Target, a bacterial PilZ domain-containing protein: MVETRNAPRVRTAMPAHIERAGKKITCMIRDISTSGAALQFFDGTDRIPASFDLIIPEHGLKLSCRVAWRAPFRMGVMFL

Starting design, a 70-residue minibinder: SEEIEEEERRVRRRAANVLARLLRLRKLLRSLGGGSEEARAIRREMRRLMRTFESIMRILEAIKKKKKQQ

Computed backbone of the complex, before any changes:
């Protein structure tokens, strides 16, 4: 499937997390599409790597992500 | 109204469920070699689900429009 830049986004409040080196970094998915998501973090985003796996337990999903943009407590990701 | 808000929540949940299925299939597709029969079958299913997702999103936009007219 070819992803488009304007894929529809669903506003949501889904808990998610990133697992790294035995640590779980919690976040909230604010919106999500077939191509990416906007994430809200409780701590700063400056130490979160440019690529990571996003886990969404509610849907049994583990998605490879690349950071598209970064703000102090939010980021946009593209699904690989 | 509460009825419209509840309808909106139900439709968002439907959209999110279809989207999750799409993302799961997308992940599976990326793990397969291109041109396989399994990959072709997954692409067909994803096309079907994309049409369903787009239909649900149109319903959601109609609900949002109704909310603005109140």
């Amino acid at each position: 499937m070819v992803e488009t830049r304007n894929a529809p986004r669903v506003r949501t409040a889904m808990p998610a997390h990133i697992e790294r080196a035995g640590k779980k970094i919690t976040c909230m998915i604010r919106d999500i599409s077939t191509s990416g998501a906007a994430l809200q973090f409780f701590d700063g985003t400056d130490r979160i790597p440019a690529s990571f796996d996003l886990i969404i337990p509610e849907h049994g999903l583990k998605l490879s992500c690349r950071v598209a943009w970064r703000a102090p407590f939010r980021m946009g990701v593209m699904f690989l | 109204s509460e009825e419209i808000e509840e309808e909106e929540r139900r439709v968002r949940r439907r959209a999110a469920n279809v989207l999750a299925r799409l993302l799961r299939l997308r992940k599976l597709l990326r793990s397969l070699g291109g041109g396989s029969e399994e990959a072709r079958a997954i692409r067909r299913e994803m096309r079907r689900l994309m049409r369903t997702f787009e239909s649900i999103m149109r319903i959601l936009e109609a609900i949002k429009k109704k909310k603005k007219q109140q």

The site combines a largely nonpolar patch (target I32, S33, T34, L61, L63 and F79) with loops carrying target P8 to T12, E58, H59 and L80. Binder helix 1 lies across the patch, while helix 2 meets target P8 and V10.

All structures and binding changes here are a computer model's predictions, not measurements. Each variant is built on and compared with the template, the best design so far.

## Variant 1

What does F53L, in helix 2, do to the starting design?

Prediction: The modelled interaction gets stronger. Binder F53 rests against target P8 and V10, whereas leucine keeps only P8. Target V10 also loses binder M57 but gains binder L19, so the smaller side chain may let helix 1 settle against this loop. F53L enters the template.

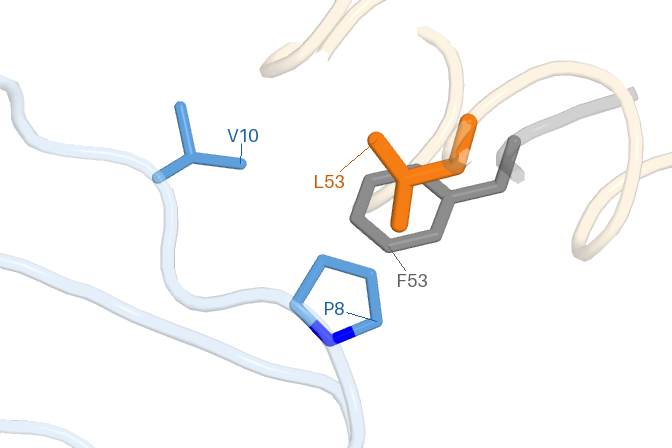
F53L beside target P8 and V10, with the old side chain gray, the new one orange and target residues blue. Only one of the repeated predictions is pictured each time, with dashes for its possible hydrogen bonds; the text follows the consensus of the predictions, so the two can differ.

## Variant 2

How does A15F/L23V, a pair of helix 1 swaps, fare?

Prediction: It underperforms badly in silico. In the template, binder A15 touches target V10, and binder L23 nestles among target I32, T34, L61, L63 and F79. The variant cannot be placed reliably. Phenylalanine may crowd the loop, or valine may underfill the patch.

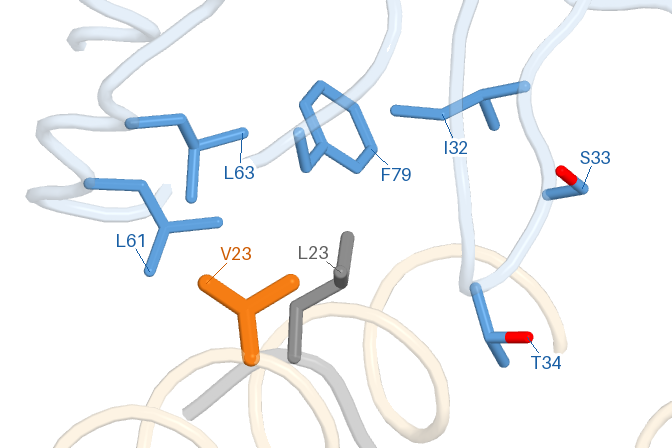
L23V among target I32, T34, L61, L63 and F79.

## Variant 3

What follows from R26V/M46W, one swap in each helix?

Prediction: The pair is computed to be highly unfavorable. Binder R26 hydrogen-bonds to the backbone of target F79 and L80, which a valine side chain cannot do, and tryptophan adds bulk where binder M46 meets target V2. No dependable complex emerges, and either swap could be responsible.

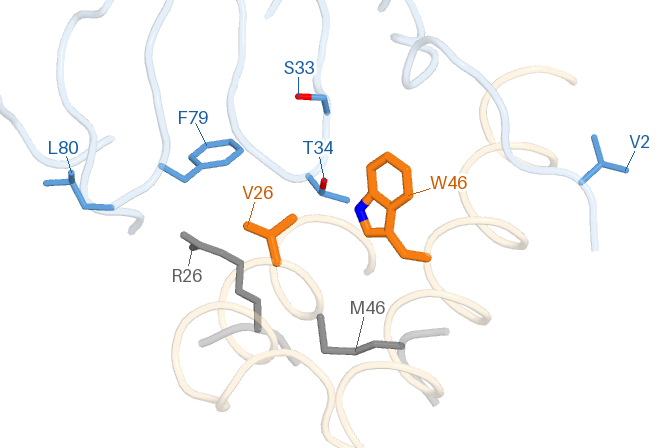
R26V/M46W with target V2, T34, F79 and L80.

## Variant 4

Does L23K/K27A help or hurt?

Prediction: It comes out far behind, with no trustworthy binding geometry. Lysine at binder position 23 would bring a charge into nonpolar surroundings, while alanine removes the hydrogen bond from binder K27 to the backbone of target K62. Both are plausible costs.

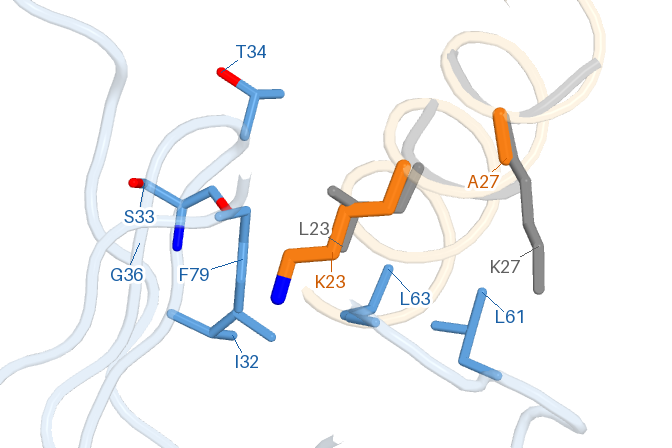
L23K/K27A laid onto the template's pose, near target I32, T34, L61, L63 and F79.

## Variant 5

How does R12K/A16S, in helix 1, compare with the template?

Prediction: The modelled interaction gets weaker. Binder R12 lies against target R11 despite their like charges, and lysine hardly reaches it. Binder S16, like alanine, only grazes target V10 and H59, now also T12, while binder M50 gains target A7. Arginines can stack their flat ends, so lost packing may matter, though serine's lower helix preference could too.

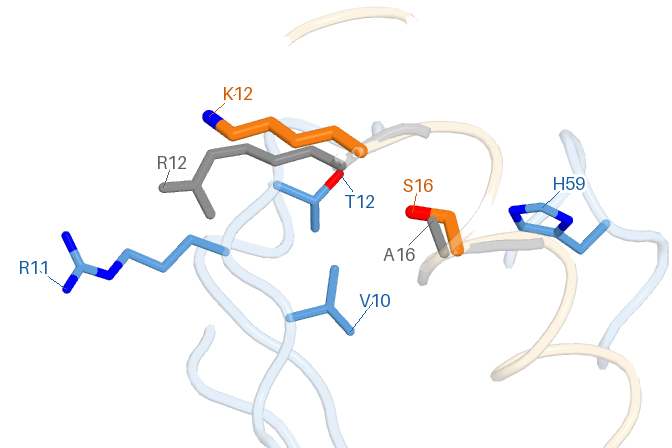
R12K/A16S near target V10, R11, T12 and H59.

## Variant 6

What is the effect of A20Q/I56A?

Prediction: This variant falls far behind in the prediction, and its placement is uncertain. Binder A20 sits against target H59, where glutamine may not fit comfortably. Binder I56, in helix 2, has no lasting target contact, but trimming it could loosen the binder's own fold.

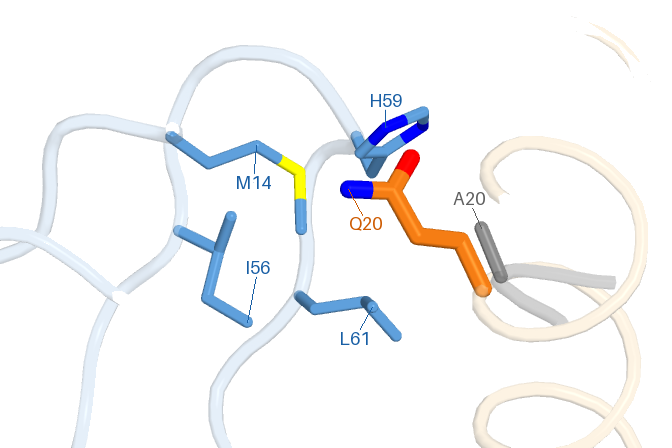
A20Q overlaid on the template's pose, with target M14, I56, H59 and L61.

## Variant 7

Where does R13H/A20Y, in helix 1, stand?

Prediction: It underperforms by a wide margin in silico. Histidine is unlikely to preserve the salt bridge from binder R13 to target E58, and tyrosine puts a large ring where binder A20 meets target H59. With no reliable structure, both explanations remain inferences.

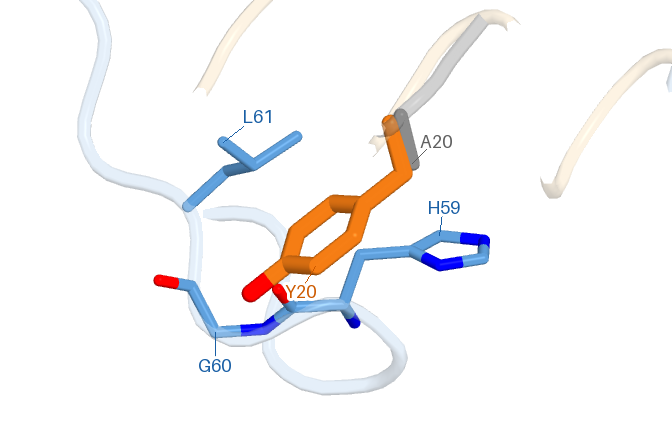
A20Y superimposed on the template's pose, beside target H59, G60 and L61.

## Variant 8

What happens with the single swap L23F?

Prediction: The modelled interaction gets much weaker. Phenylalanine touches the same target residues as leucine, but its neighbours shift: binder R24 leaves target L61, and binder K27 loses its bond to the target K62 backbone, although binder R26 gains one to the target T34 backbone. The ring seems to suit the patch in chemistry but not in shape.

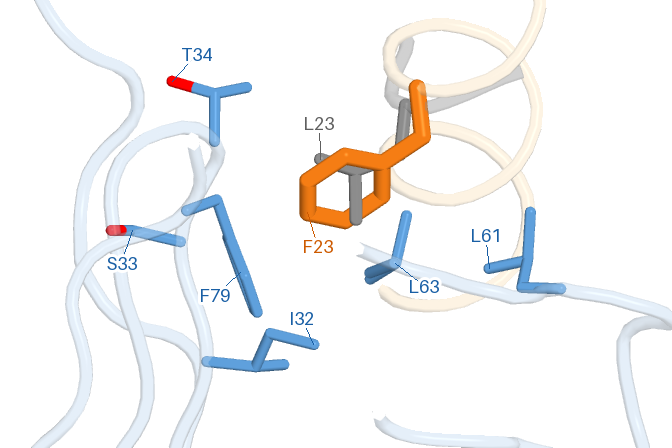
L23F against target I32, T34, L61, L63 and F79.

## Variant 9

Is L19E/R43Y a gain or a loss?

Prediction: It is computed to be strongly unfavorable, and the model settles on no clear complex. Binder L19 covers target V10, I32, S33 and T34, where glutamate would probably bury an unpaired charge. Binder R43, in helix 2, only brushes target M1, though its swap cannot be excluded as a cause.

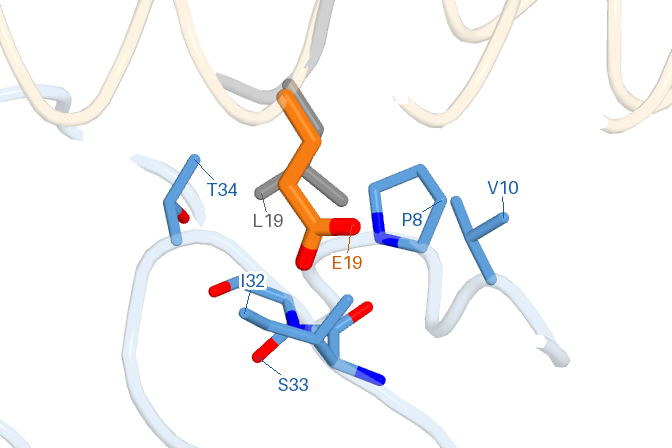
L19E laid onto the template's pose, near target V10, I32, S33 and T34.

## Variant 10

How does the design respond to E54N/R58D, in helix 2?

Prediction: It outperforms the template in silico. The contacts do not explain why: binder position 54 skims target P8 before and after, and binder position 58 has no steady partner either way. A more negative binder might suit the arginine-rich target loop nearby. Both swaps join F53L in the template.

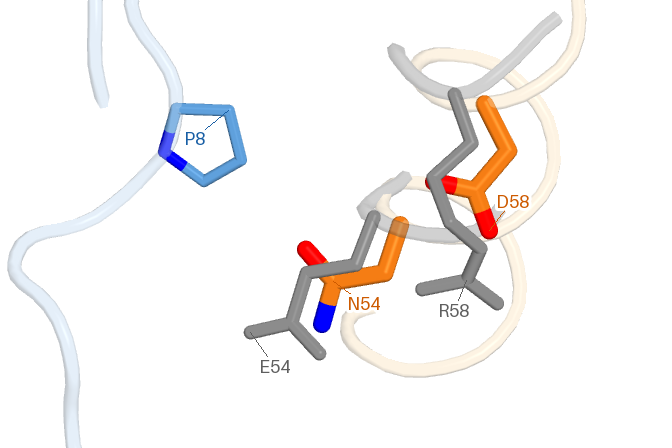
E54N/R58D shown with target P8.

## Variant 11

What comes of A15R/R30P, both in helix 1?

Prediction: The pair comes out far behind, without a credible docked arrangement. Arginine replaces the small binder A15 at target V10, between the positive target R9 and R11. Proline gives up the packing and backbone hydrogen bond that binder R30 makes with target L80, and may distort the helix. Either could account for the loss.

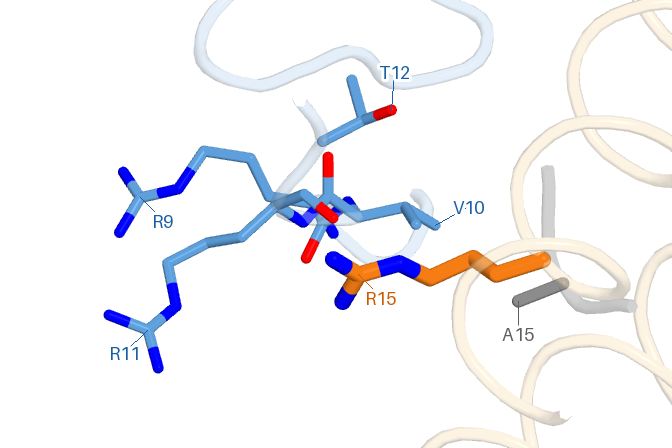
A15R overlaid on the template's pose, by target R9, V10, R11 and T12.

## Variant 12

How do the swaps A20Q/L23F behave together?

Prediction: They underperform heavily in silico, leaving the binder's position unresolved. Both add bulk to the same face of helix 1, one at target H59 and the other in the nonpolar patch. L23F was very costly alone, so this says little about A20Q.

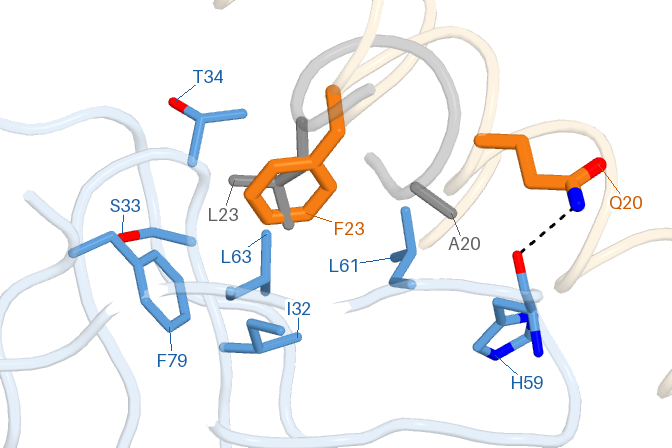
A20Q/L23F with target I32, T34, H59, L61, L63 and F79.

## Variant 13

What does R12K/M46L do?

Prediction: The modelled interaction weakens sharply. Lysine trades the packing of binder R12 against target R11 for glancing contact with target V10 and R11. Binder position 46 has no consistent target contact as either residue. Farther away, binder R26 moves from the backbone of target F79 and L80 to that of T34, and binder R30 stops resting on target L80. R12K now appears in two losing variants, which suggests a cost without isolating it.

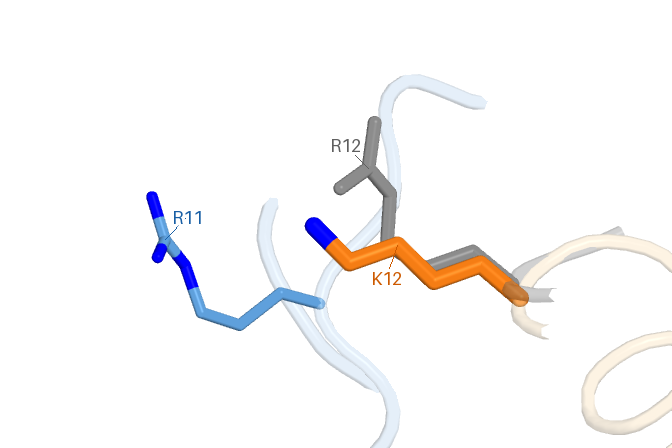
R12K next to target R11.

## Variant 14

Which way does A16S/L23F move the design?

Prediction: It is computed to be very unfavorable. Binder position 16 stays peripheral, brushing target T12, M14 and H59 instead of V10 and H59. Binder F23 keeps leucine's partners, but again binder K27 loses the target K62 backbone while binder R26 gains that of target T34. The echo of variant 8 points to phenylalanine as the likely main cause.

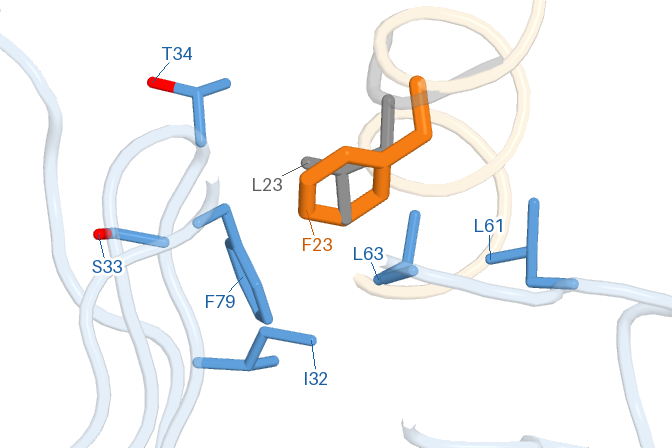
L23F surrounded by target I32, T34, L61, L63 and F79.

## Variant 15

How does L23F alone fare on the template carrying E54N/R58D?

Prediction: It again lands far behind in the prediction. Leucine's contacts across the patch give way to no dependable arrangement, so the apparent misfit of the ring persists despite the helix 2 changes.

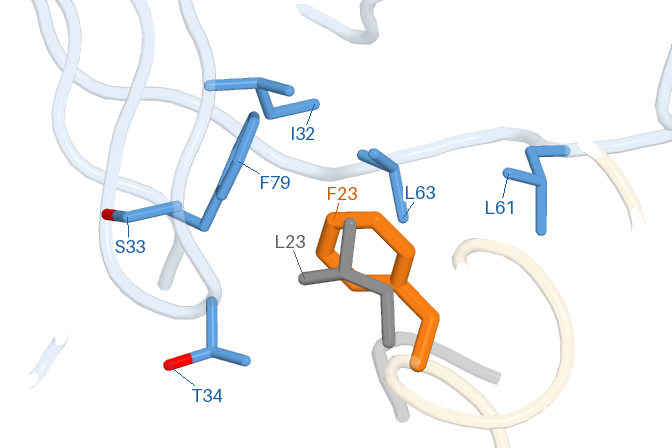
L23F facing target I32, T34, L61, L63 and F79.

## Variant 16

What results from L19V/M50Y, one swap in each helix?

Prediction: The variant comes out ahead. Binder V19 keeps target I32, S33 and T34 but releases V10. Binder M50 touched target A7, whereas tyrosine lies against target T34 and hydrogen-bonds to it. Binder R13 gains a salt bridge to target E58, binder R26 exchanges the backbone of target F79 for that of T34, and binder R30 loses its packing with target L80. Either the compact valine or the new tyrosine bond could be helping. Both swaps enter the template.

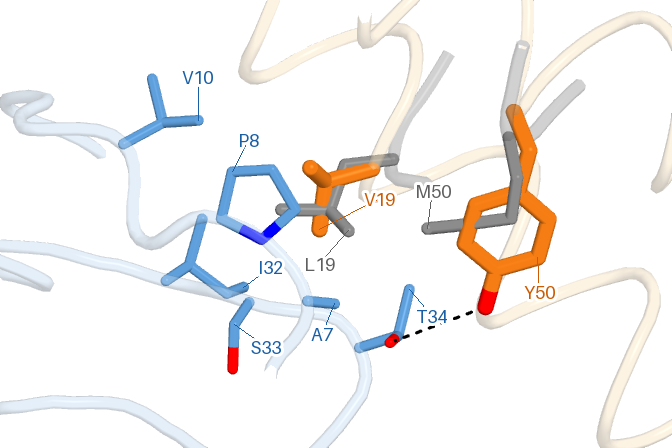
L19V/M50Y with target A7, V10, I32, S33 and T34.

## Variant 17

What is the outcome of A20Q/M57Q?

Prediction: The modelled interaction becomes far weaker. Binder Q20 reaches beyond target H59 to M14 and L61, while binder L23 loses target L61. Binder Q57 touches target P8 just as methionine does. Glutamine at binder position 20 may win its contacts at the expense of L23, although a more polar position 57 could also contribute.

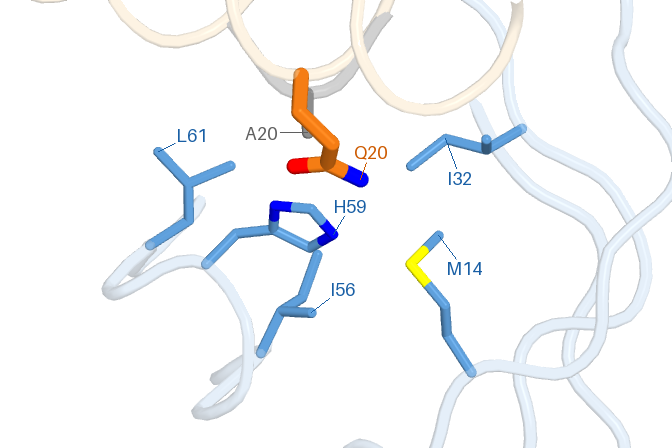
A20Q among target M14, I32, I56, H59 and L61.

## Variant 18

How does L23A compare with the template?

Prediction: It underperforms severely in silico. The binder adopts a different pose, with its A23 against target P15 instead of leucine's partners, target I32, T34, L61, L63 and F79. A methyl group appears too small to anchor helix 1 in the patch.

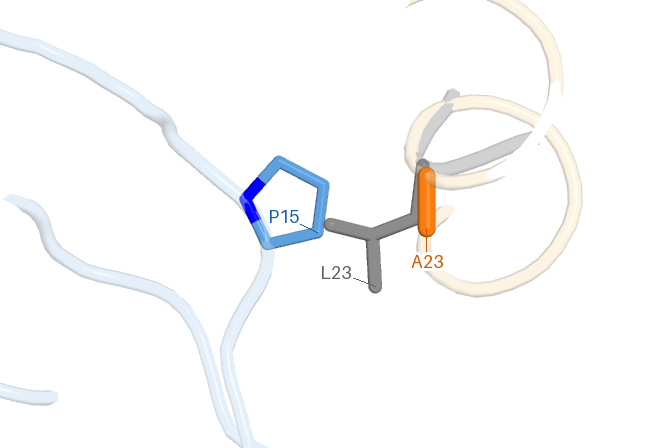
L23A near target P15, with the old binder laid onto the new pose.

## Variant 19

What happens when Y50M restores methionine in helix 2?

Prediction: The modelled interaction is essentially unchanged. The hydrogen bond and packing between binder Y50 and target T34 disappear, and methionine merely grazes target P8. Those tyrosine contacts therefore seem dispensable, pointing to L19V as the main source of the gain in variant 16. The template keeps Y50.

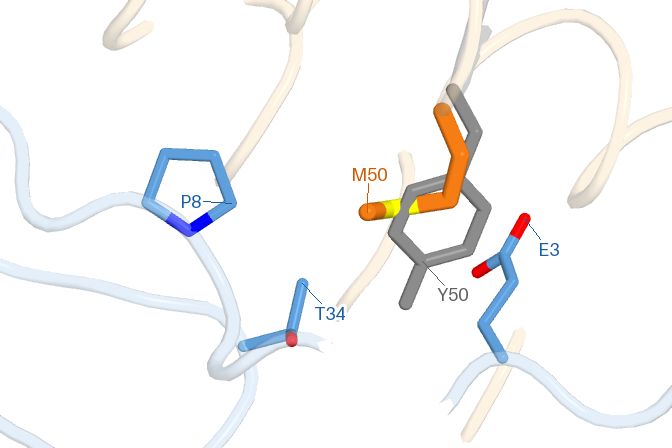
Y50M with target E3, P8 and T34.

## The resulting design

The best design carries L19V/M50Y/F53L/E54N/R58D. It far outperforms the start in silico, and its interface is predicted with confidence.

Its sequence: SEEIEEEERRVRRRAANVVARLLRLRKLLRSLGGGSEEARAIRREMRRLYRTLNSIMDILEAIKKKKKQQ

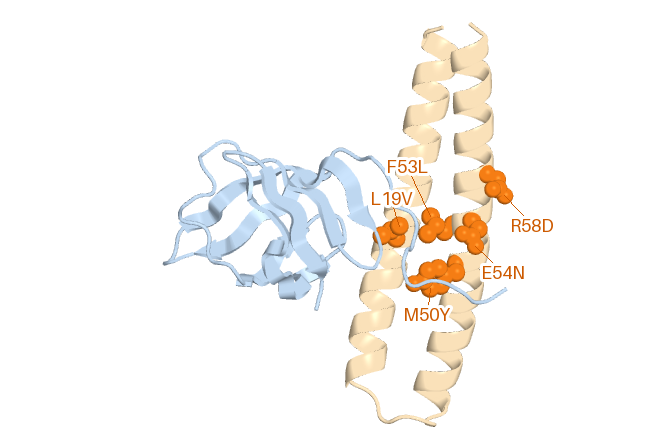
The whole final complex, with the target pale blue, the binder pale orange and side chains that differ from the start as orange spheres.

## What this target wants

The predictions favor a helix anchored by leucine at binder position 23, among target I32, T34, L61, L63 and F79. Fit appears to matter as much as hydrophobicity, since alanine and phenylalanine each lose heavily alone. Alongside it, they favor a compact nonpolar residue at binder position 19, with valine apparently ahead of leucine, and leucine over phenylalanine at binder position 53, beside target P8.

Evidence for the rest comes from paired swaps and is less certain. It favors keeping alanine at binder positions 15 and 20, against target V10 and H59. It also supports the long basic residues around the rim: binder R12 against target R11, binder R13 paired with target E58, and binder R26, K27 and R30 bonding to the target backbone. Binder N54 and D58 help as a pair without new contacts, while binder position 50 accepts tyrosine or methionine.

The predictions argue against charge at binder positions 19 and 23, bulk at 15 and 20, stripping the rim of its hydrogen-bond donors, and resizing the leucine anchor.